# Worked problems in binding a Nudix pyrophosphatase

The target is ADP-ribose pyrophosphatase YjhB from Caulobacteraceae, a member of the Nudix family, whose enzymes typically hydrolyze nucleoside diphosphates linked to another group. The sequence used may be one domain of the protein.

Target: MAPSPTRNWRERIEPFTRPTFHTLARMTRGMTLGVRGLAVDGEGRILLVRHTYLPDWWLPGGGVDRGESLHDALVREMREETGLVLTGPATLLSIHSNEAHFRGDHVAVYLIRDFETGPASQHGEIAETGWFAPDALPDALSRGSRARLREYLDGVPADLRW

The binder is a 93-residue minibinder: two long helices joined by a short loop.

Starting binder: HSEEEEEREEEIEELKEEIEEIKEELKEAIKLLKALQDYMISVLINRIQYSRKQFKERMKELSVQIFLMKIAIILLILEIKEVKEELKEAKAQ

Structure prediction before any mutation:
Amino acid sequence: MAPSPTRNWRERIEPFTRPTFHTLARMTRGMTLGVRGLAVDGEGRILLVRHTYLPDWWLPGGGVDRGESLHDALVREMREETGLVLTGPATLLSIHSNEAHFRGDHVAVYLIRDFETGPASQHGEIAETGWFAPDALPDALSRGSRARLREYLDGVPADLRW
Amino acid sequence: HSEEEEEREEEIEELKEEIEEIKEELKEAIKLLKALQDYMISVLINRIQYSRKQFKERMKELSVQIFLMKIAIILLILEIKEVKEELKEAKAQ
Repeated sequence: MAPSPTRNWRERIEPFTRPTFHTLARMTRGMTLGVRGLAVDGEGRILLVRHTYLPDWWLPGGGVDRGESLHDALVREMREETGLVLTGPATLLSIHSNEAHFRGDHVAVYLIRDFETGPASQHGEIAETGWFAPDALPDALSRGSRARLREYLDGVPADLRW
Repeated sequence: HSEEEEEREEEIEELKEEIEEIKEELKEAIKLLKALQDYMISVLINRIQYSRKQFKERMKELSVQIFLMKIAIILLILEIKEVKEELKEAKAQ
């Protein structure tokens, strides 16, 4: 008896595989932008945050959403994570490739001098915030944040990498 | 060397070829599932680089795609079993 050529297993699996392949290709081909705020108060102290899901201290910030400028994202992230409300424009200090740690990622660092403080609004993701003197930075400061702070404090050219 | 014996031998060979085609598709589906899982781990490791909105949306989309791929893999495994039973019956005749 000749076998029937009507087996349709390819048609049965295609609805599951086709969307997945395209989604993964789109996601891995894309780039991301992030922003970090270097806020300096009147005493020269630096604002840092510690997230609930990571042990180290970081410069506050996060990803740039579709439809935002980088400065918009900075304003949003600073308010959400620290309650810091910018009262004037921040100054772009540097932009870094984060390719070695997160493919396609770039991080912009802004200096913030003009601000007011208020309540933070990001529930459950920020464990702690703090203002630190430059000579008393926490030992558990993330490498990228430490590098940017050293560049700023020492007045040297920023690295191209994060 | 009867016509019936040649038809049976052709059926057996066609079933063997189909099993190999399904196995190749299964291998590719498993590779895609691993790529999705590796990417999800990368998103988790790099949580701090995402906005809250980006992270939530990315994790939801990846979870759905991983689920869909697991279903595709199950369907391919079941198809291999079905064609193997047909091959076993064809050889026994």

The site has two parts. One is a helical surface on the target, where Trp9, Ile13, Phe16, Thr20, Leu24 and Met27 offer mostly greasy contacts, with Arg7, Arg10, Arg12 and Arg26 adding positive charge. The other is a patch of loops and strands that includes Tyr53, Trp58, Gly63, Phe102 and Glu125. The binder's helices run along the first part, and the turn between them reaches the second.

All structures and binding outcomes here are computed; nothing has been measured, and whether any design really binds is unknown.

Each problem compares a mutant with the baseline, meaning the best design so far. The first baseline is the starting binder.

## 1. Y39L/Q49F/L68D

What happens when binder helix 1 receives Y39L and Q49F while helix 2 receives L68D?

The mutant is predicted to improve binding, and it becomes the baseline. Binder Tyr39 packs on target Leu24, Met27 and Thr28 and hydrogen-bonds to the backbone of Met27; Leu39 keeps only the Met27 packing. Gln49 touches Phe102, whereas Phe49 also reaches Trp58, Asn98 and His101. Asp68 still contacts Phe16, as Leu68 did. Aromatic Phe49 plausibly suits this aromatic pocket, but the three mutations are not separated.

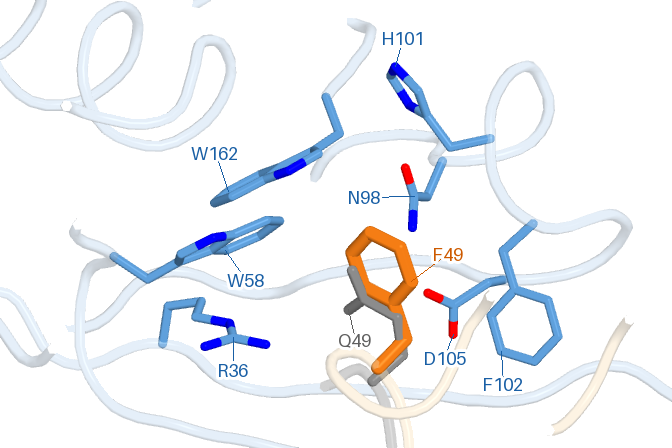
Q49F in close-up, with the old side chain gray, the new one orange, and target residues including Trp58, Asn98, His101 and Phe102 blue. Only one of the repeated predictions is pictured each time, with dashes for its possible hydrogen bonds; some don't hold up in repeat predictions, and the text doesn't count them.

## 2. R58K

Does it matter which positively charged side chain sits at binder position 58, on helix 2 beside target Met27?

R58K is predicted to leave binding about the same, so the baseline keeps Arg58. Both side chains pack on Met27. The likely reason is that lysine preserves both the charge and a long, flexible chain.

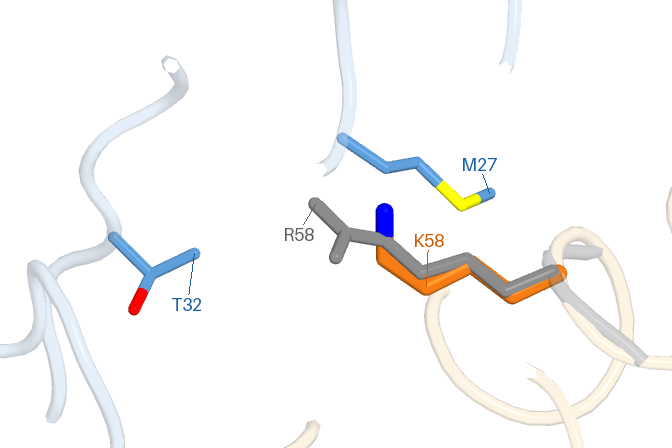
R58K in close-up, with target residues Met27 and Thr32.

## 3. E21D/L36A/R52K

How does the baseline respond to three smaller or shorter side chains: E21D and L36A on helix 1, and R52K at the start of helix 2?

This mutant is predicted to improve binding, and all three mutations join the baseline. On paper, contacts are lost: Glu21 gives up its salt bridge with target Arg10, Ala36 keeps Leu24 but not Thr20, and Lys52 no longer holds His123 as Arg52 did. Meanwhile, the unchanged Leu32 gains packing on Thr17 and Leu24. Perhaps the smaller Ala36 lets the helix settle better, but the contacts do not show which mutation helps.

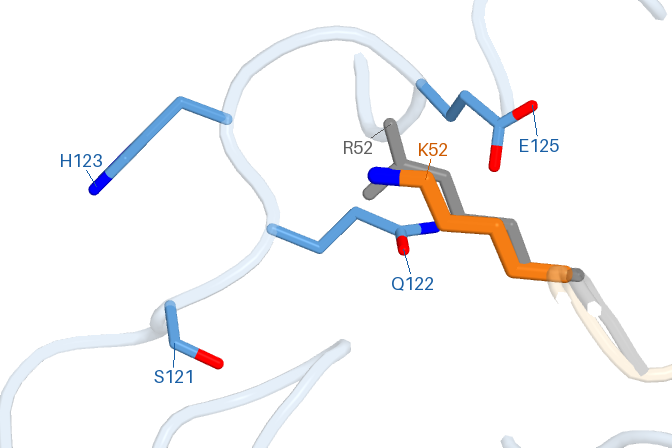
R52K in close-up, with target residues Ser121, Gln122, His123 and Glu125.

## 4. E18R/L39E/L75Y

Can the helical surface accept a reversed charge at 18, a new charge at 39 and a larger ring at 75?

Binding is predicted to be heavily impaired, and the baseline stands. Glu18 packs on target Thr6, while Arg18 lies near Arg10, a like charge. Leu39 packs on Leu24 and Met27; Glu39 instead forms salt bridges with Arg29 and Arg103. Leu75 packs on Ile13, but Tyr75 makes only slight contact with Thr17. The whole binder also shifts, and Glu25 loses Trp9 and Ile13. Charge repulsion at 18 may contribute, though no single mutation can be blamed.

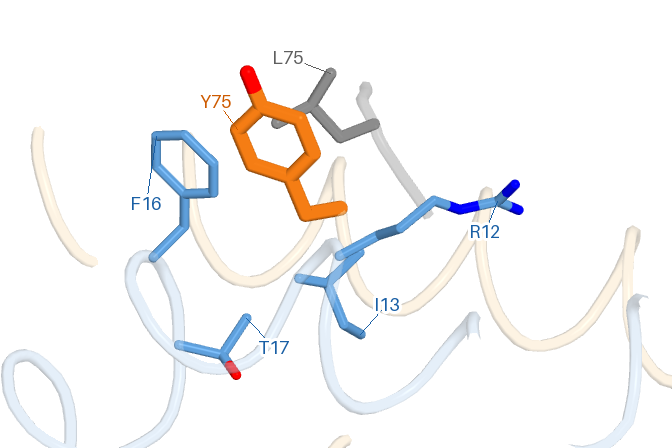
L75Y in close-up, with target residues Arg12, Ile13, Phe16 and Thr17.

## 5. K52F/E61M/L62E

On helix 2, what follows from K52F, E61M and L62E, which swap two charged residues for greasy ones and a greasy one for a charge?

The prediction is a large loss of binding, so none is kept. Glu61 normally forms a salt bridge with target Arg26, hydrogen-bonds to Thr23 and packs on Thr23 and Met27; Met61 retains little beyond a light touch on Met27. Glu62 still packs on Met27, as Leu62 does, and Phe52 gains Glu125. Losing the charge pairing at 61 is a reasonable partial explanation, but the mutations act together.

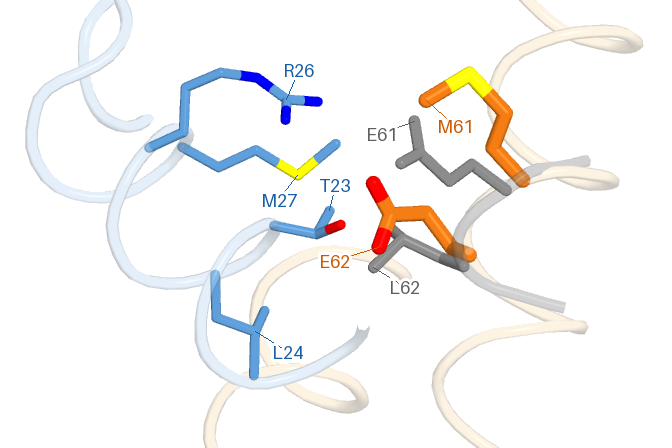
E61M and L62E in close-up, with target residues Thr23, Leu24, Arg26 and Met27.

## 6. D21E/L39Y/F49Q

Suppose positions 21, 39 and 49 return to their starting residues while every other baseline residue stays. What changes?

This mutant is predicted to impair binding, and the baseline is unchanged. Glu21 touches target Trp9 and Arg10 as lightly as Asp21 does, and Tyr39 packs on Leu24 and Met27 just like Leu39. The clearest difference is at 49, where Gln49 keeps Phe102 and the backbone hydrogen bond with Gly63 but loses Trp58 and Asn98. Replacing an aromatic ring with a polar chain probably weakens this pocket, though the test is not isolated.

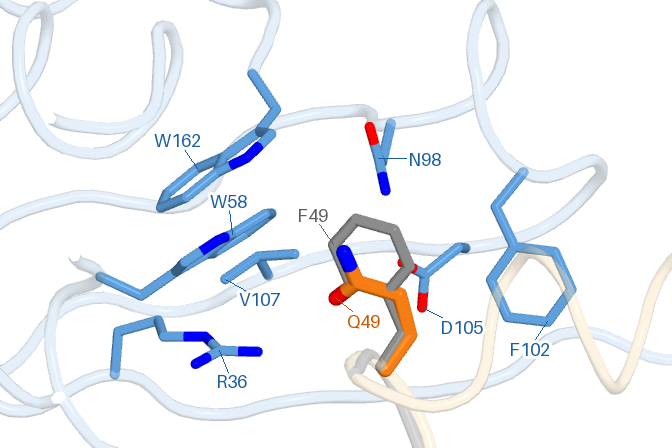
F49Q in close-up, with target residues including Trp58, Asn98 and Phe102.

## 7. E18V/L39F/E61W

Would more hydrophobic bulk help, with E18V and L39F on helix 1 and E61W on helix 2?

It is predicted to impair binding, so the baseline remains. Val18 still packs on target Thr6. Phe39 covers Leu24 and Met27 and adds Thr28, so contact there actually grows. Trp61, however, keeps only Met27, losing Thr23 and the salt bridge with Arg26. The missing negative charge at 61 may outweigh the added bulk, but three mutations are mixed here.

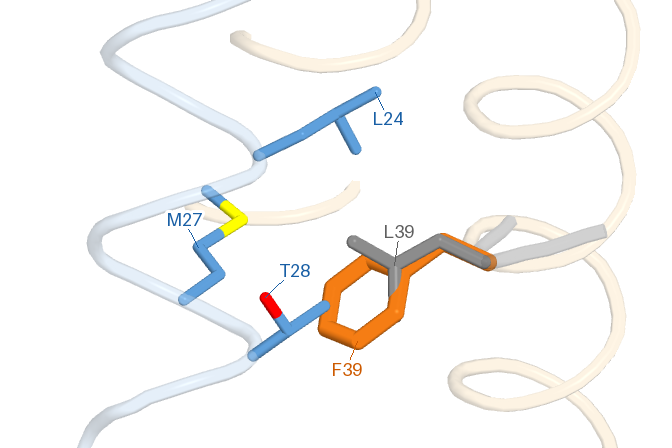
L39F in close-up, with target residues Leu24, Met27 and Thr28.

## 8. A35V/F49L/L76E

What is the combined effect of A35V, F49L and L76E, all on the binder's target-facing surface?

Binding is predicted to fall far below the baseline, which is retained. Val35 gains packing on target Leu24. Leu49 keeps Phe102 and the Gly63 backbone hydrogen bond but not Trp58 or Asn98. Glu76 holds Ile13 and loses Trp9, which Leu76 packs against. A charge in this greasy area is a likely burden, but its share of the loss cannot be separated.

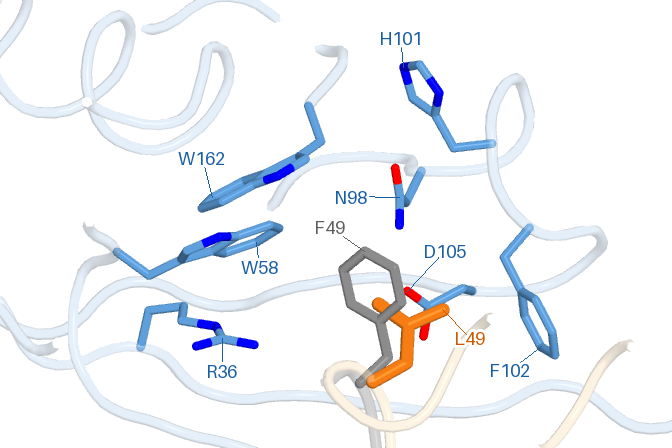
F49L in close-up, with target residues including Trp58, Asn98, His101 and Phe102.

## 9. L32S

Leu32 sits mid-helix against target Thr17, Thr20, Phe21 and Leu24. Can a small polar residue replace it?

L32S alone is predicted to impair binding, and Leu32 stays. Ser32 retains only a faint contact with Leu24, and neighboring Ala36 loses its packing on that residue too. Serine is probably too short and too polar to fill the space that leucine occupies.

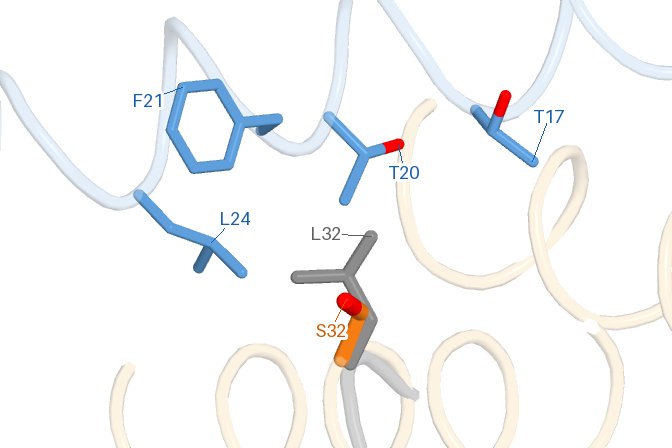
L32S in close-up, with target residues Thr17, Thr20, Phe21 and Leu24.

## 10. E79Y

Near the end of the helical interface, binder Glu79 packs on target Trp9 and pairs with Arg12. What if it becomes tyrosine?

E79Y is predicted to make no clear difference, and the baseline keeps Glu79. Tyr79 loses the salt bridge but packs on Pro5, Trp9 and Arg12. The added aromatic packing may roughly offset the lost charge pairing.

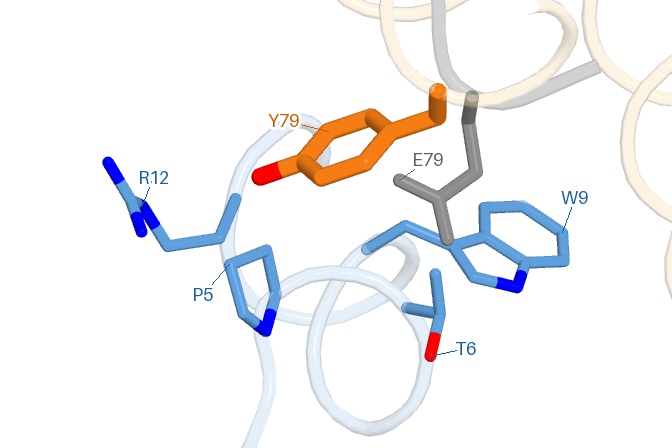
E79Y in close-up, with target residues Pro5, Thr6, Trp9 and Arg12.

## 11. I22N

Binder Ile22 rests against target Trp9. Does a polar amide serve in its place?

I22N is predicted to impair binding, so Ile22 remains. Asn22 makes no lasting contact with the target, and Glu79 loses its salt bridge with Arg12, although Leu75 moves onto Trp9. The simplest inference is that polar asparagine is a poor partner for the broad, aromatic Trp9.

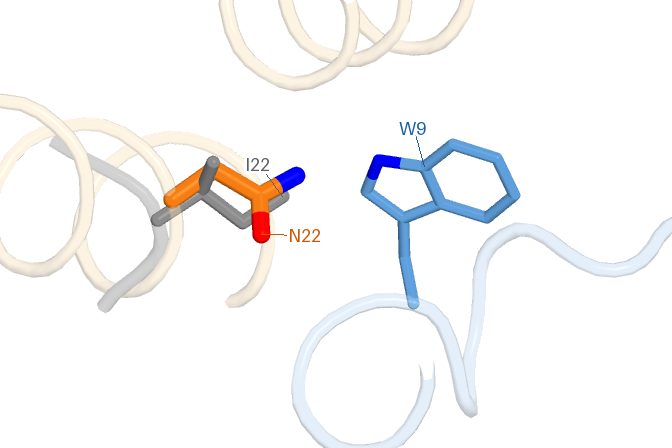
I22N in close-up, with target residue Trp9.

## 12. L32H/A72W/E79Y

E79Y now returns with L32H on helix 1 and A72W on helix 2. Does a very large ring at 72 change the picture?

The mutant is predicted to impair binding severely, and the baseline holds. Trp72 packs on target Trp9, Ile13, Thr17, Arg18 and Pro19, far more than Ala72, which meets Ile13. His32, though, keeps only Phe21 of Leu32's partners. Since E79Y alone is about neutral, the trouble more likely involves the other two mutations or the combination. Trp72 may be too bulky for this close-packed spot, despite its added contacts.

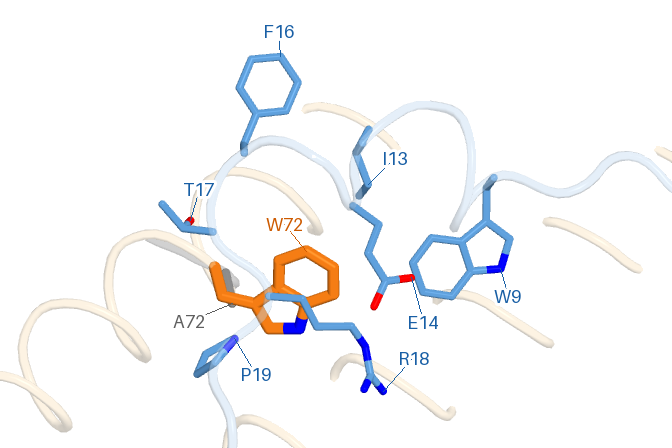
A72W in close-up, with target residues including Trp9, Ile13, Thr17, Arg18 and Pro19.

## 13. I22Y/I48F/Q54R

Are larger side chains tolerated at 22, 48 and 54, given I22Y, I48F and Q54R?

Predicted binding drops sharply, and all three mutations are set aside. Tyr22 still packs on target Trp9. Phe48 keeps His51, Tyr53, Leu54 and Trp58 but loses the hydrogen bond from the residue 48 backbone to Arg36. Arg54 keeps its bond to the Val64 backbone but no longer packs on Gly63. These modest changes do not fully explain so large a loss.

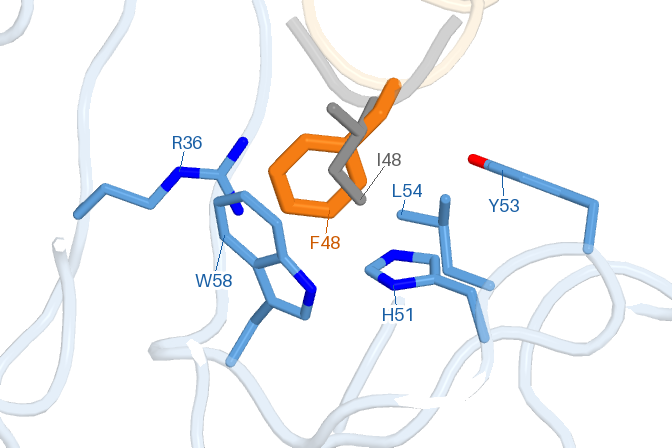
I48F in close-up, with target residues Arg36, His51, Tyr53, Leu54 and Trp58.

## 14. Q65H

Binder Gln65, on helix 2, packs on target Pro19, Thr20 and Thr23 and hydrogen-bonds to Thr20. How does histidine compare?

Q65H is predicted to improve binding, and it enters the baseline. His65 keeps the same packing and hydrogen-bonds to both Thr20 and Thr23, giving up the bond to the Thr20 backbone. A compact ring that is still polar seems to suit this threonine-rich spot.

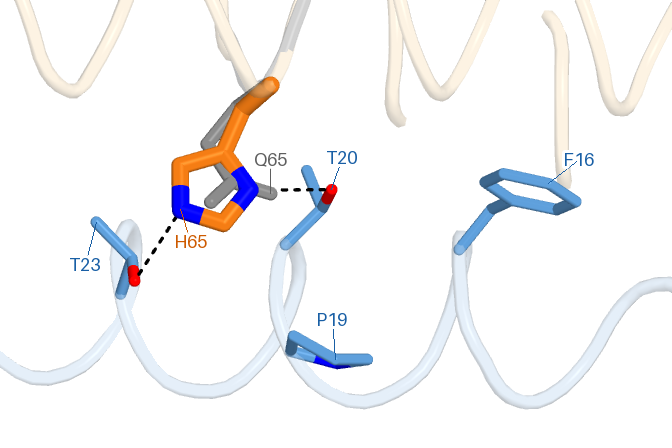
Q65H in close-up, with target residues Phe16, Pro19, Thr20 and Thr23.

## 15. E86D

Far along helix 2, binder Glu86 pairs with target Arg7. Does shortening the acid matter?

E86D is predicted to leave binding about the same, and Glu86 stays in the baseline. Asp86 keeps the salt bridge with Arg7, which probably explains the small effect: the negative charge is preserved.

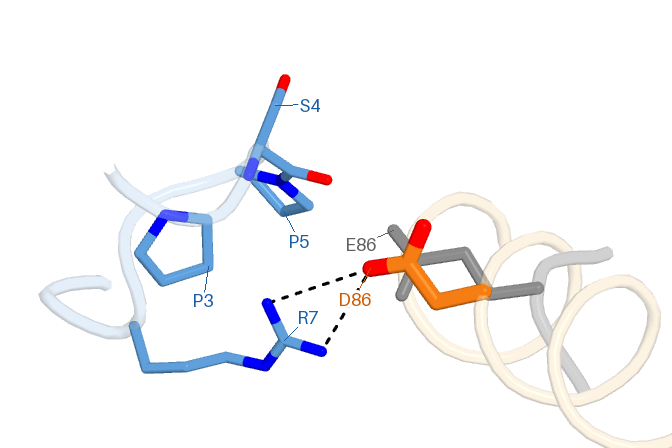
E86D in close-up, with target residues Pro3, Ser4, Pro5 and Arg7.

## The best design

The best design carries Y39L, Q49F, L68D, E21D, L36A, R52K and Q65H, and its binding is predicted to be far better than that of the starting binder.

Final binder: HSEEEEEREEEIEELKEEIEDIKEELKEAIKLLKAAQDLMISVLINRIFYSKKQFKERMKELSVHIFDMKIAIILLILEIKEVKEELKEAKAQ

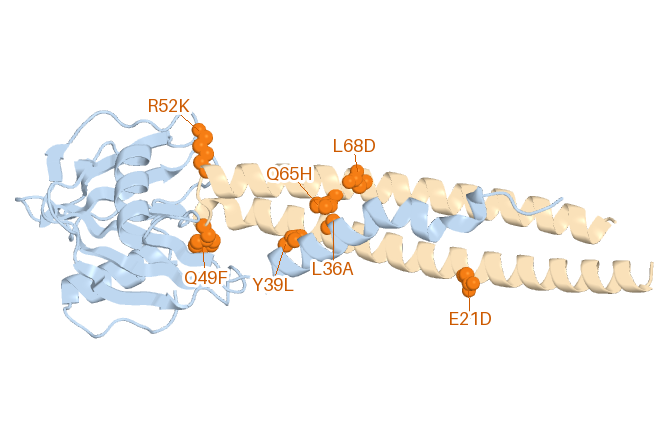
The whole final complex, with the target pale blue, the binder pale orange, and side chains that differ from the start shown as orange spheres.

## What this target wants from a binder

The predictions favor a greasy core along the target's helical surface. The firmest evidence is at binder positions 22 and 32, where single mutations to asparagine and serine each impair predicted binding: Ile22 suits Trp9, and Leu32 suits the Thr17, Thr20, Phe21 and Leu24 surface. Position 65 favors a side chain that both packs and hydrogen-bonds, with histidine predicted to beat glutamine beside Thr20 and Thr23.

At 49, phenylalanine looks best for the pocket around Trp58 and Phe102. It arrives in an improved mutant, and glutamine and leucine both appear in weaker ones, but always with other mutations. With the same caution, leucine looks suitable at 39 and 76, and glutamate at 61, where it pairs with Arg26.

Some positions are forgiving. Arginine and lysine are predicted to be nearly equal at 58, as are glutamate and aspartate at 86, and glutamate and tyrosine at 79.

What to avoid, on these predictions, is a polar residue in place of Ile22 or Leu32. More tentatively, avoid positive charge at 18 near Arg10, loss of the acid at 61, and extra bulk at 72. More contact is not automatically better: Trp72 gains many contacts in a mutant that fares far worse, while the smaller Ala36 belongs to one that improves.